# Side-chain changes in a minibinder against a bacterial ABC transporter domain

The starting design was a 64-residue minibinder with three helices, set against a surface of helices and loops on a bacterial ABC transporter domain-containing protein. All structures and changes in binding described here came from computation, not experiment.

Target sequence: MKNTHVISVENLTKVFGDFFAVNNISFHVAKGEVFGFLGANGAGKTTAMKMLIGISKPTSGEAMVAGFDVKTHPEEVKKNIGYMSQRFSLYNDLTIRENITFFGGIYGLKKNDIKKKSQDLIDELNLHEEADKLVGSLPLGWKQKVAFSVSLLHNPQIIFLDEPTGGVDPITRRQFWEMIYREADKGKTIFVTTHYMDEAEYCDRVSIMVAGKIEALDTPKNLKEQYNVASMNEVFLKLARNLE

Starting design: QDKYPKTFLQAQGEVEEADEEIIELFLEGKRQWKKDYQATSLEEATRKFAEIAEEILEKIARMQ

This is the structural model for those sequences.
Amino acid sequence: MKNTHVISVENLTKVFGDFFAVNNISFHVAKGEVFGFLGANGAGKTTAMKMLIGISKPTSGEAMVAGFDVKTHPEEVKKNIGYMSQRFSLYNDLTIRENITFFGGIYGLKKNDIKKKSQDLIDELNLHEEADKLVGSLPLGWKQKVAFSVSLLHNPQIIFLDEPTGGVDPITRRQFWEMIYREADKGKTIFVTTHYMDEAEYCDRVSIMVAGKIEALDTPKNLKEQYNVASMNEVFLKLARNLE
Amino acid sequence: QDKYPKTFLQAQGEVEEADEEIIELFLEGKRQWKKDYQATSLEEATRKFAEIAEEILEKIARMQ
Repeated sequence: MKNTHVISVENLTKVFGDFFAVNNISFHVAKGEVFGFLGANGAGKTTAMKMLIGISKPTSGEAMVAGFDVKTHPEEVKKNIGYMSQRFSLYNDLTIRENITFFGGIYGLKKNDIKKKSQDLIDELNLHEEADKLVGSLPLGWKQKVAFSVSLLHNPQIIFLDEPTGGVDPITRRQFWEMIYREADKGKTIFVTTHYMDEAEYCDRVSIMVAGKIEALDTPKNLKEQYNVASMNEVFLKLARNLE
Repeated sequence: QDKYPKTFLQAQGEVEEADEEIIELFLEGKRQWKKDYQATSLEEATRKFAEIAEEILEKIARMQ
């Protein structure tokens, strides 16, 4: 049943000096939902995500993630989530096998569990010829698929993906989204940030973030109907014009 | 599980926003993990990397 909230956010704010990076946002995400956090670079998406995963303490407001308060129990949040960051989700100077071993060790998996999960990952992605090559030598699309799979090694119920398709071609982006859907079909909850408005079409619901605030939140279908447009790019353009 | 990625996740998230000196320390730590893993064990290499990550977090905190 998808009406159980695994993320609940009320009036969440993050301030750096006098700059409101995130300004009084509220939303919830149901179990099994693929939820999109959309906006231009600098809109506050990464700052919001880092508060939800327990890395950055909110200035004010409340957030519950995986049943834990991000302010008072950030370590419990961290144990119960997967996180694919923009820059450091894989290590280029390690092979695929070494990356899986590295993150498996970090996540506290036993040696035998790491061996099994490593082989399953290699088999699922058909990486038998690539597994002992340095990650830095691989095309970006392969890196993104491996990074996503690595974020799942410890079997988290909620996965946070920060701009996971940056720089990949449209076909590879679609393949990556198919991987996301397979995990959602298993009951995983997926929280994705992106500045590509057309990726909203892959999400169950989306939030459009502008200048630290959520300016729209609904299904892509309802937002397109509300603004009487055919695409999420047009929704964003009309929404941005209304804020002038 | 008693072995958690807490220090690593924190360091990973903060290093992403850090200057190049901090980023280089983090990357060197991962290169050292590889050497330690080859020389000793996964458990020892992971423990040592967690110590490096803690030092990096302390350095970031002092720069605030």

Helix 1 of the binder placed Phe8 against the target's Phe102, Phe103 and Ile106, while its Glu16 and Glu17 paired with target Lys50. Helix 2 ran from target Phe88 past Tyr91 and Leu94 to Glu98 and Thr101. Helix 3 lay over target Gly105 and Ile106. Each mutant was made from the best design so far, called the current lead, and compared with it.

## 1. L9Y and K34N

Binder Leu9 rested against target Lys78 and Tyr83, and binder Lys34 touched target Leu94 and formed a salt bridge with Glu98. Predicted binding was much weaker after the mutations, and the starting design remained the current lead.

The mutant could not be placed reliably on the target. Tyrosine may have been too bulky for the leucine's site, and asparagine is a poor helix former, but the effects could not be separated.

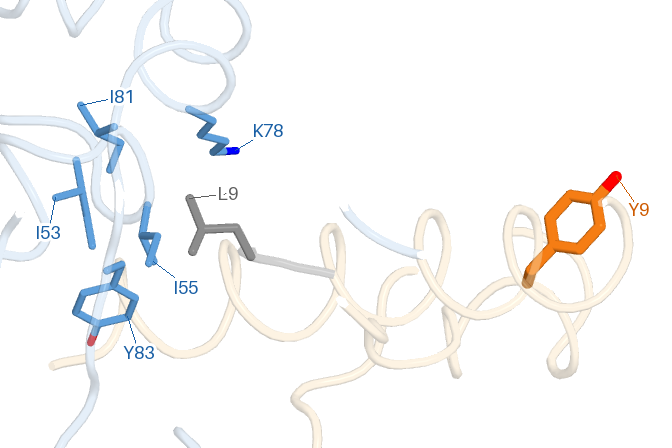
L9Y laid onto the earlier design's pose, with the old side chain gray, the new one orange, and target Ile53, Ile55, Lys78, Ile81 and Tyr83 blue. Here and below, any dashes link polar atoms that lie close in one sampled model; the text counts only contacts that most of the models share.

## 2. E16R and Q38F

Binder Glu16 paired with target Lys50, hydrogen-bonded to the backbone of Gln86 and Arg87, and lay against Arg87 and Phe88. Binder Gln38 only grazed target Glu98. The pair of mutations made predicted binding much weaker and was dropped.

No dependable model of the complex emerged. The charge reversal was a plausible cause, since arginine would face a positive lysine and could not accept hydrogen bonds as glutamate does, though Q38F may have contributed.

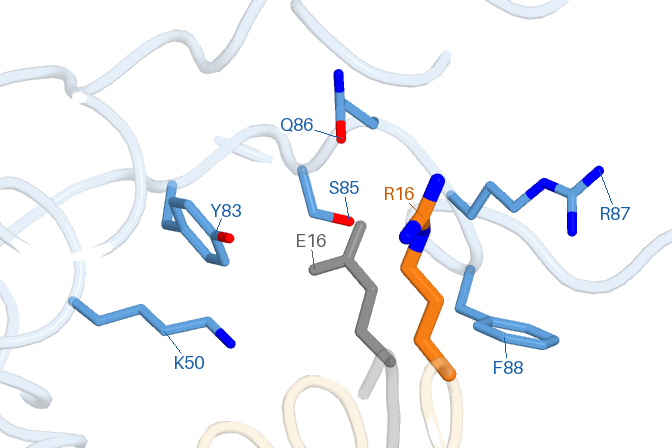
E16R beside target Lys50, Gln86, Arg87 and Phe88.

## 3. Q12F

Binder Gln12 hydrogen-bonded to target Ser85 and leaned on Phe88. With phenylalanine there, predicted binding was weaker, so glutamine stayed.

The new ring reached target Phe103 and Ile106, but binder Phe8 lost target Phe102 and Phe103, and binder Thr46 lost target Ile106. The ring apparently competed for a patch that its neighbours already covered.

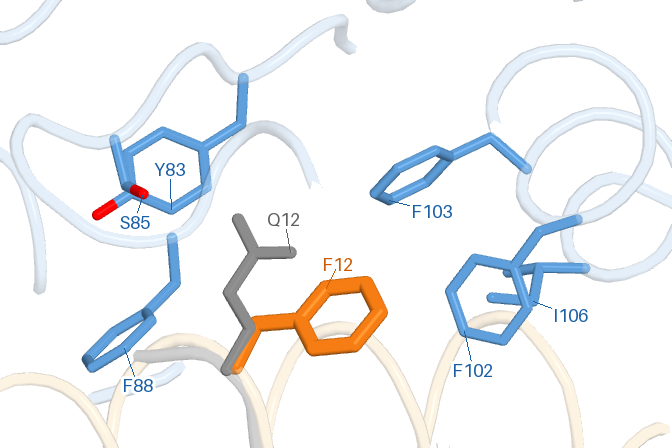
Q12F among target Ser85, Phe88, Phe102, Phe103 and Ile106.

## 4. E20K and L42F

Binder Glu20 had no lasting contact with the target, while binder Leu42 sat on target Thr101 and Gly105. Predicted binding came out much weaker, and neither mutation was kept.

Binder Lys20 also found no stable partner, and Phe42 retained the leucine's contacts while adding target Ile114. These contacts did not explain the loss.

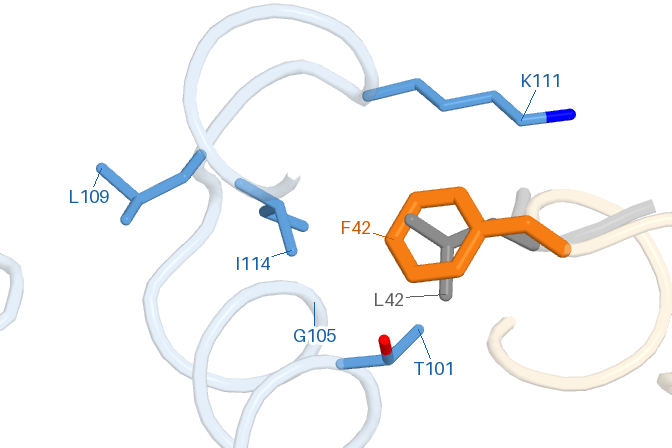
L42F near target Thr101, Gly105 and Ile114.

## 5. A50I

Ala50, on the binder's third helix, made no consistent contact with the target. Isoleucine gave much stronger predicted binding, and this mutant became the current lead.

Binder Ile50 reached target Ile106. Elsewhere, binder Pro5 gained contact with target Lys79, and binder Gln12 gave up its hydrogen bond to target Ser85. The larger side chain probably filled a gap at the edge of the hydrophobic patch, burying surface that alanine left open.

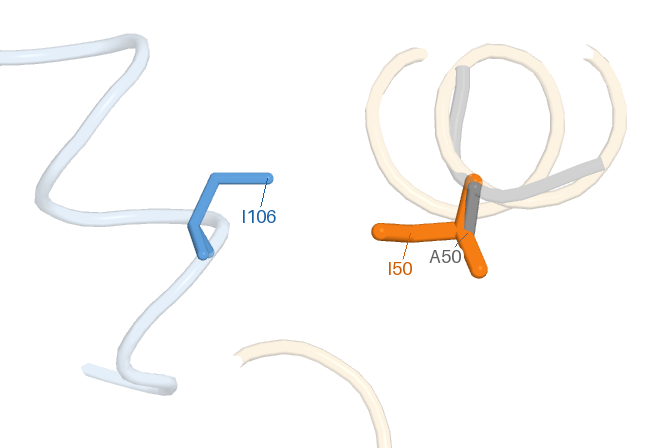
A50I facing target Ile106.

## 6. W33F

In the current lead, binder Trp33 spanned target Leu94, Glu98, Thr101 and Phe102. Predicted binding became weaker with phenylalanine, and tryptophan was retained.

The smaller ring held only target Thr101 and Phe102, and binder Leu42 slipped off Thr101. This site seemed to need the breadth of tryptophan's fused rings, beyond aromatic character alone.

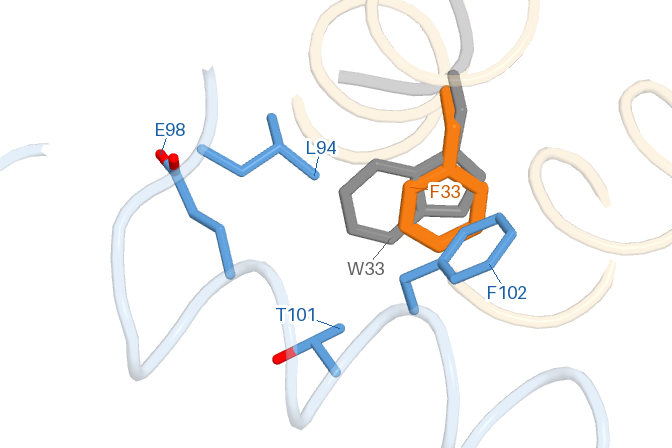
W33F against target Leu94, Glu98, Thr101 and Phe102.

## 7. F8V and I50E

Binder Phe8 nestled against target Phe102, Phe103 and Ile106, and binder Ile50 shared that target isoleucine. The result was much weaker predicted binding, leaving the current lead in place.

Binder Val8 reached only target Ile106, Glu50 made no persistent contact, and contacts shifted near the binder's N-terminus. Shrinking one hydrophobic side chain and giving the other a charge probably uncovered the same nonpolar patch, although the share of each was unknown.

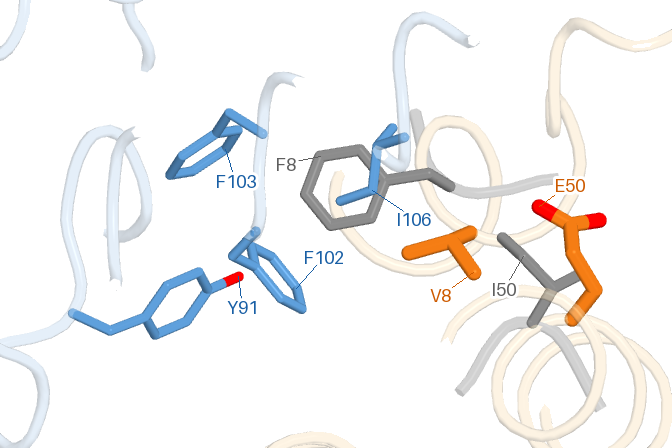
F8V and I50E around target Tyr91, Phe102, Phe103 and Ile106.

## 8. D2K and L9A

Asp2, in a binder loop, just brushed target Lys79, and binder Leu9 contacted target Lys78 and Tyr83. This mutant had weaker predicted binding and was set aside.

Binder Lys2 had no regular partner, and Ala9 kept target Lys78 but lost Tyr83. Binder Pro5 and Ile23 also lost target Lys79 and Phe88, respectively. Alanine was perhaps too short for its site, though a positive charge near target Lys79 could also have hurt.

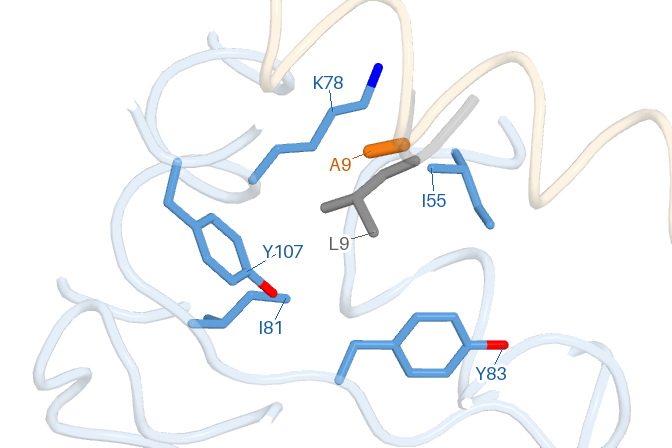
L9A near target Ile55, Lys78, Ile81 and Tyr83.

## 9. Q12R and K34N

Binder Gln12 now touched target Phe88 and hydrogen-bonded to Tyr91, while binder Lys34 lay on target Leu94 and paired with Glu98. Predicted binding was much weaker, and the current lead stood.

The mutant had no trustworthy bound arrangement to inspect. K34N also appeared in mutant 1, which cast suspicion on asparagine in this helix, but it was never tested alone. A long, charged arginine among the target's aromatic rings could also have been costly.

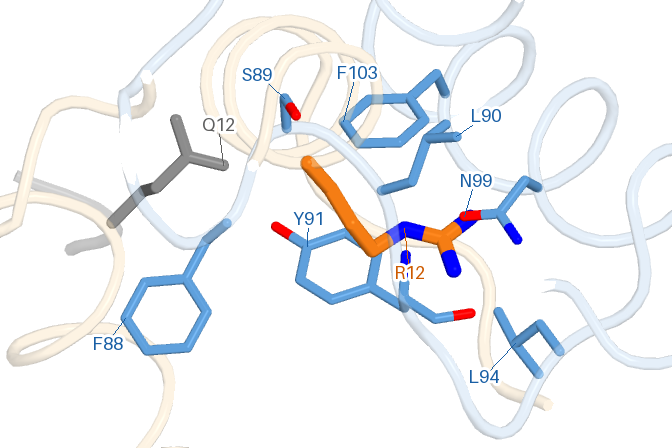
Q12R laid onto the earlier design's pose, near target Phe88, Tyr91, Leu94 and Phe103.

## 10. K6A and K30R

Binder Lys6 lay along target Glu75 and Lys78, and binder Lys30 along target Tyr91 and Phe102. Together the mutations made predicted binding stronger, and both joined A50I in the current lead.

Binder Ala6 kept the same partners. Binder Arg30 added target Leu94 and a salt bridge with Asp93, which binder Arg31 relinquished. Binder Leu9 gained target Ile53 and Ile55, and binder Phe49 gained target Ile106. Arginine may have fitted its site better, or removing a positive charge beside target Lys78 may have let helix 1 settle; neither mutation was isolated.

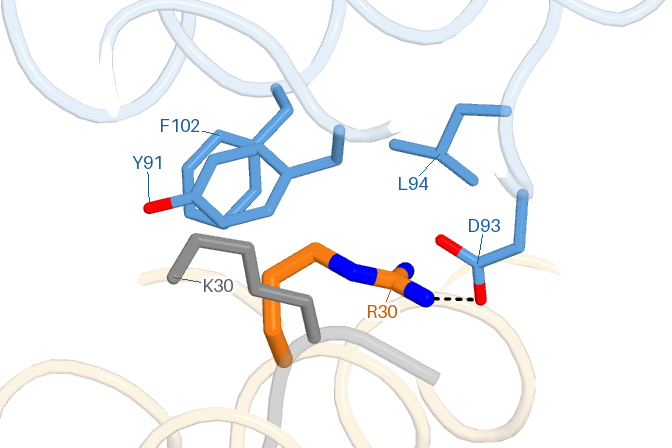
K30R beside target Tyr91, Asp93, Leu94 and Phe102.

## 11. R30L

Binder Arg30 contacted target Tyr91, Leu94 and Phe102 and paired with Asp93. Leucine left predicted binding about the same, and the current lead kept arginine.

Binder Leu30 held target Tyr91 and Phe102 without the salt bridge, while binder Phe8 and Gln12 picked up contacts with that tyrosine. This suggested that the charge was dispensable as long as the target's rings stayed covered.

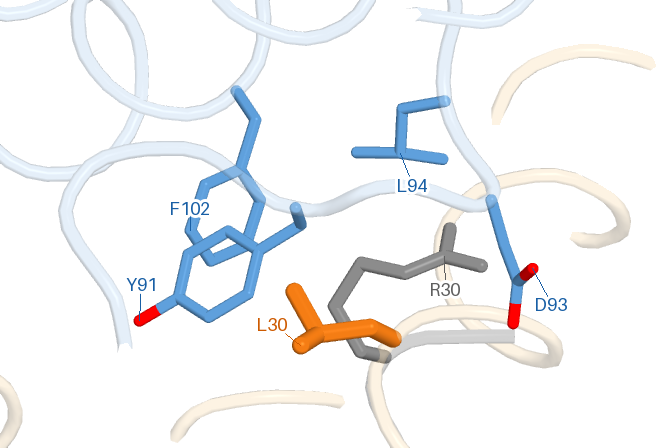
R30L with target Tyr91, Asp93, Leu94 and Phe102.

## 12. R30G and W33M

Binder Arg30 and Trp33 shared target Leu94 and Phe102, with the arginine also reaching Tyr91 and Asp93, and the tryptophan Thr101. Predicted binding turned out weaker, so the mutations were discarded.

Binder Gly30 scarcely reached target Tyr91 and Leu94, and binder Met33 held only target Phe102. Binder Glu16 also lost its salt bridge to target Lys50. Thinner packing under helix 2 was a likely cause, and glycine may have loosened the helix itself.

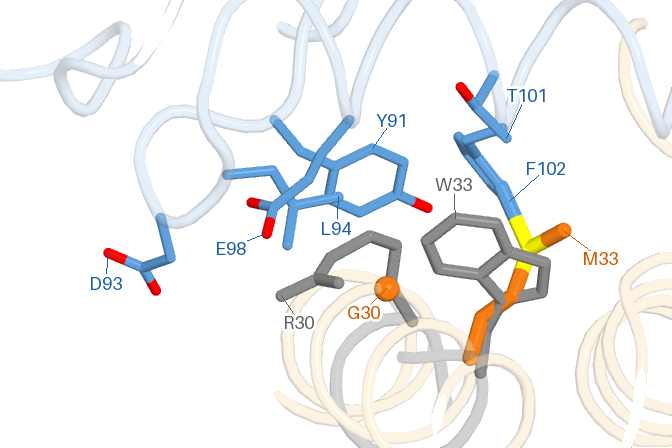
R30G and W33M over target Tyr91, Asp93, Leu94, Thr101 and Phe102.

## 13. E16M and W33T

Binder Glu16 engaged target Lys50 and the loop from Gln86 to Phe88, and binder Trp33 covered target Leu94, Thr101 and Phe102. Much weaker predicted binding followed, and the current lead was unchanged.

Binder Met16 still touched target Arg87 and Phe88 but lacked the salt bridge and backbone hydrogen bonds. Binder Thr33 reached only target Phe102, and binder Arg30 lost target Asp93 and Leu94. Removing a polar anchor and a broad nonpolar contact together probably accounted for the drop.

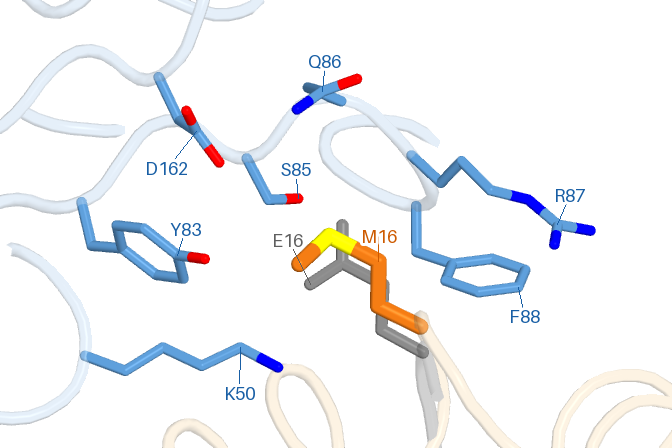
E16M near target Lys50, Gln86, Arg87, Phe88 and Asp162.

## 14. Q12L

In the current lead, binder Gln12 simply rested on target Phe88. Predicted binding was essentially unchanged by leucine, which was not carried forward.

Binder Leu12 touched target Tyr83 as well as Phe88, while binder Leu9 lost target Ile53 and Ile55, so gain and loss may have cancelled. The position seemed to accept a medium-sized, uncharged side chain more readily than phenylalanine.

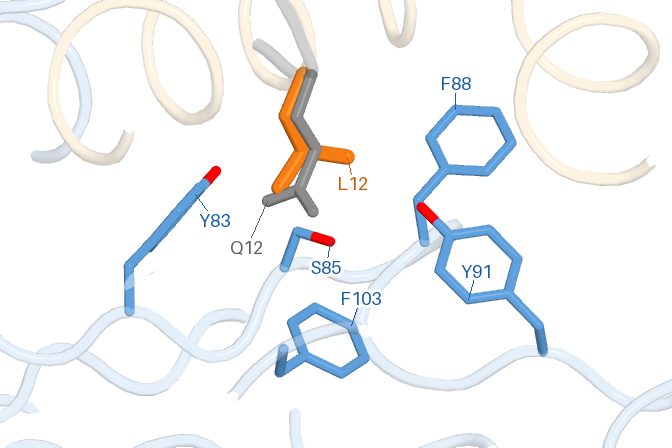
Q12L among target Tyr83, Ser85, Phe88 and Tyr91.

## 15. K34L

Binder Lys34 touched target Leu94 and formed a salt bridge with Glu98. The mutation made no appreciable difference to predicted binding, and lysine stayed.

Leucine lay against both target residues, so nonpolar contact could apparently stand in for the charge pair. Loss of that salt bridge alone was therefore unlikely to explain mutants 1 and 9.

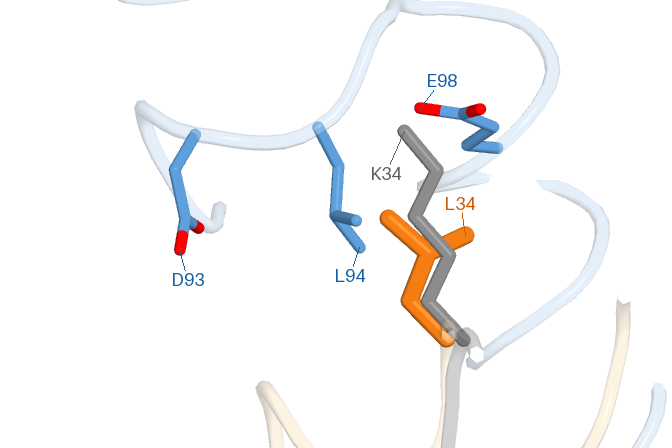
K34L beside target Asp93, Leu94 and Glu98.

## 16. R30M and W33I

Binder Arg30 reached target Tyr91, Asp93, Leu94 and Phe102, and binder Trp33 lay across target Leu94, Thr101 and Phe102. With both replaced, predicted binding was much weaker, and the mutant was not kept.

Binder Met30 held target Tyr91 and Phe102, but binder Ile33 held only the latter. Binder Leu42 and Phe49 also lost target Thr101 and Ile106, respectively. Because methionine made the same contacts as the tolerated leucine in mutant 11, losing tryptophan was the likelier cause, though W33I was not tested alone.

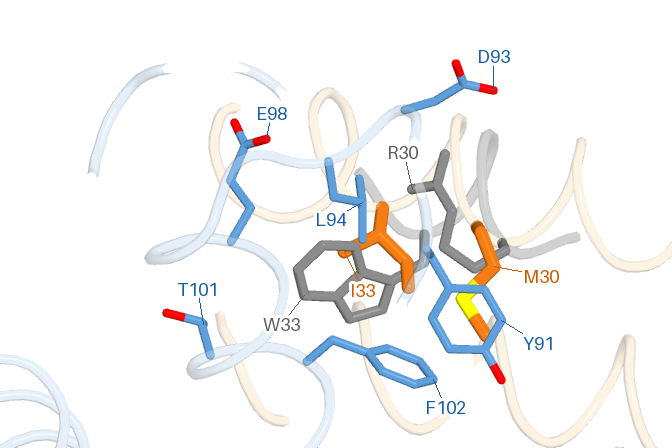
R30M and W33I against target Tyr91, Asp93, Leu94, Thr101 and Phe102.

## 17. E20M

In the current lead, binder Glu20 formed a salt bridge with target Arg87. Predicted binding stayed about level with methionine, and glutamate was retained.

Binder Met20 made no sustained contact with the target. The salt bridge, absent from the starting design, probably contributed little, as is common for charge pairs exposed to water.

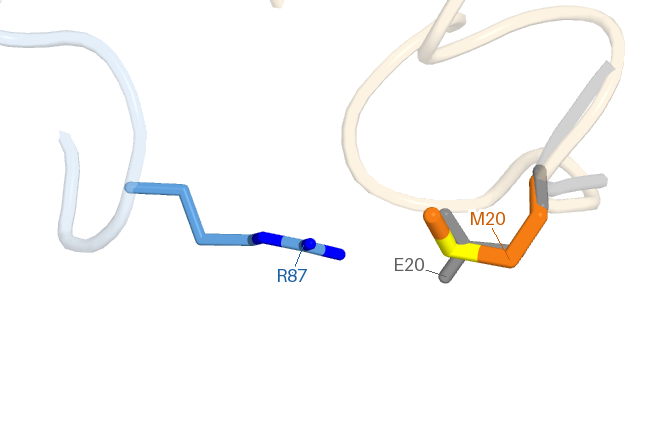
E20M near target Arg87.

## The final design and what the target favored

Mutant 10 was the best design overall. It carried K6A, K30R and A50I, and its predicted binding was much stronger than that of the starting design, with a confidently modelled interface.

Final design: QDKYPATFLQAQGEVEEADEEIIELFLEGRRQWKKDYQATSLEEATRKFIEIAEEILEKIARMQ

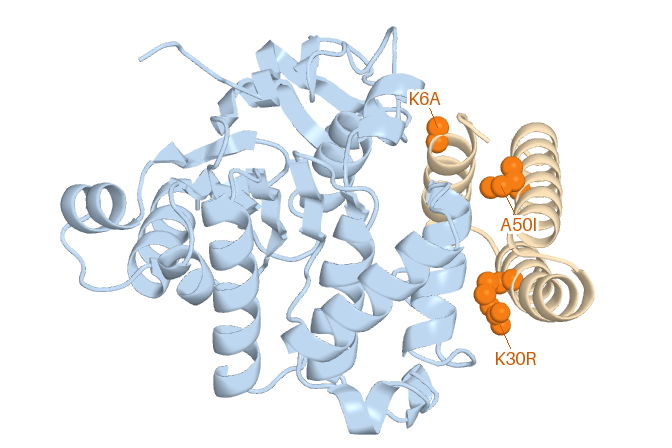
The whole final complex, with the target pale blue, the binder pale orange, and side chains that differ from the start as orange spheres.

The predictions favored broad hydrophobic cover of the target from Leu94 to Ile106. On the binder, that meant tryptophan at 33 and isoleucine at 50, each supported by a single mutation. Paired mutations pointed less directly to an aromatic ring at binder position 8, leucine at 9, and glutamate at 16 to meet target Lys50 and the nearby loop backbone.

Binder positions 30 and 34 suited side chains with enough nonpolar length to lie on the target, charged or not, and alanine at 6 was favored together with arginine at 30. Position 12 accepted glutamine or leucine. The salt bridges from positions 20, 30 and 34 could each be given up with little predicted effect.

The predictions argued against a smaller side chain at binder position 33 or a bulky ring at 12. With less certainty, because they came in pairs, they also disfavored shrinking 8, resizing 9, losing the carboxylate at 16, a charge at 50, positive charge at 12 or 20, phenylalanine at 42, and glycine at 30 or asparagine at 34.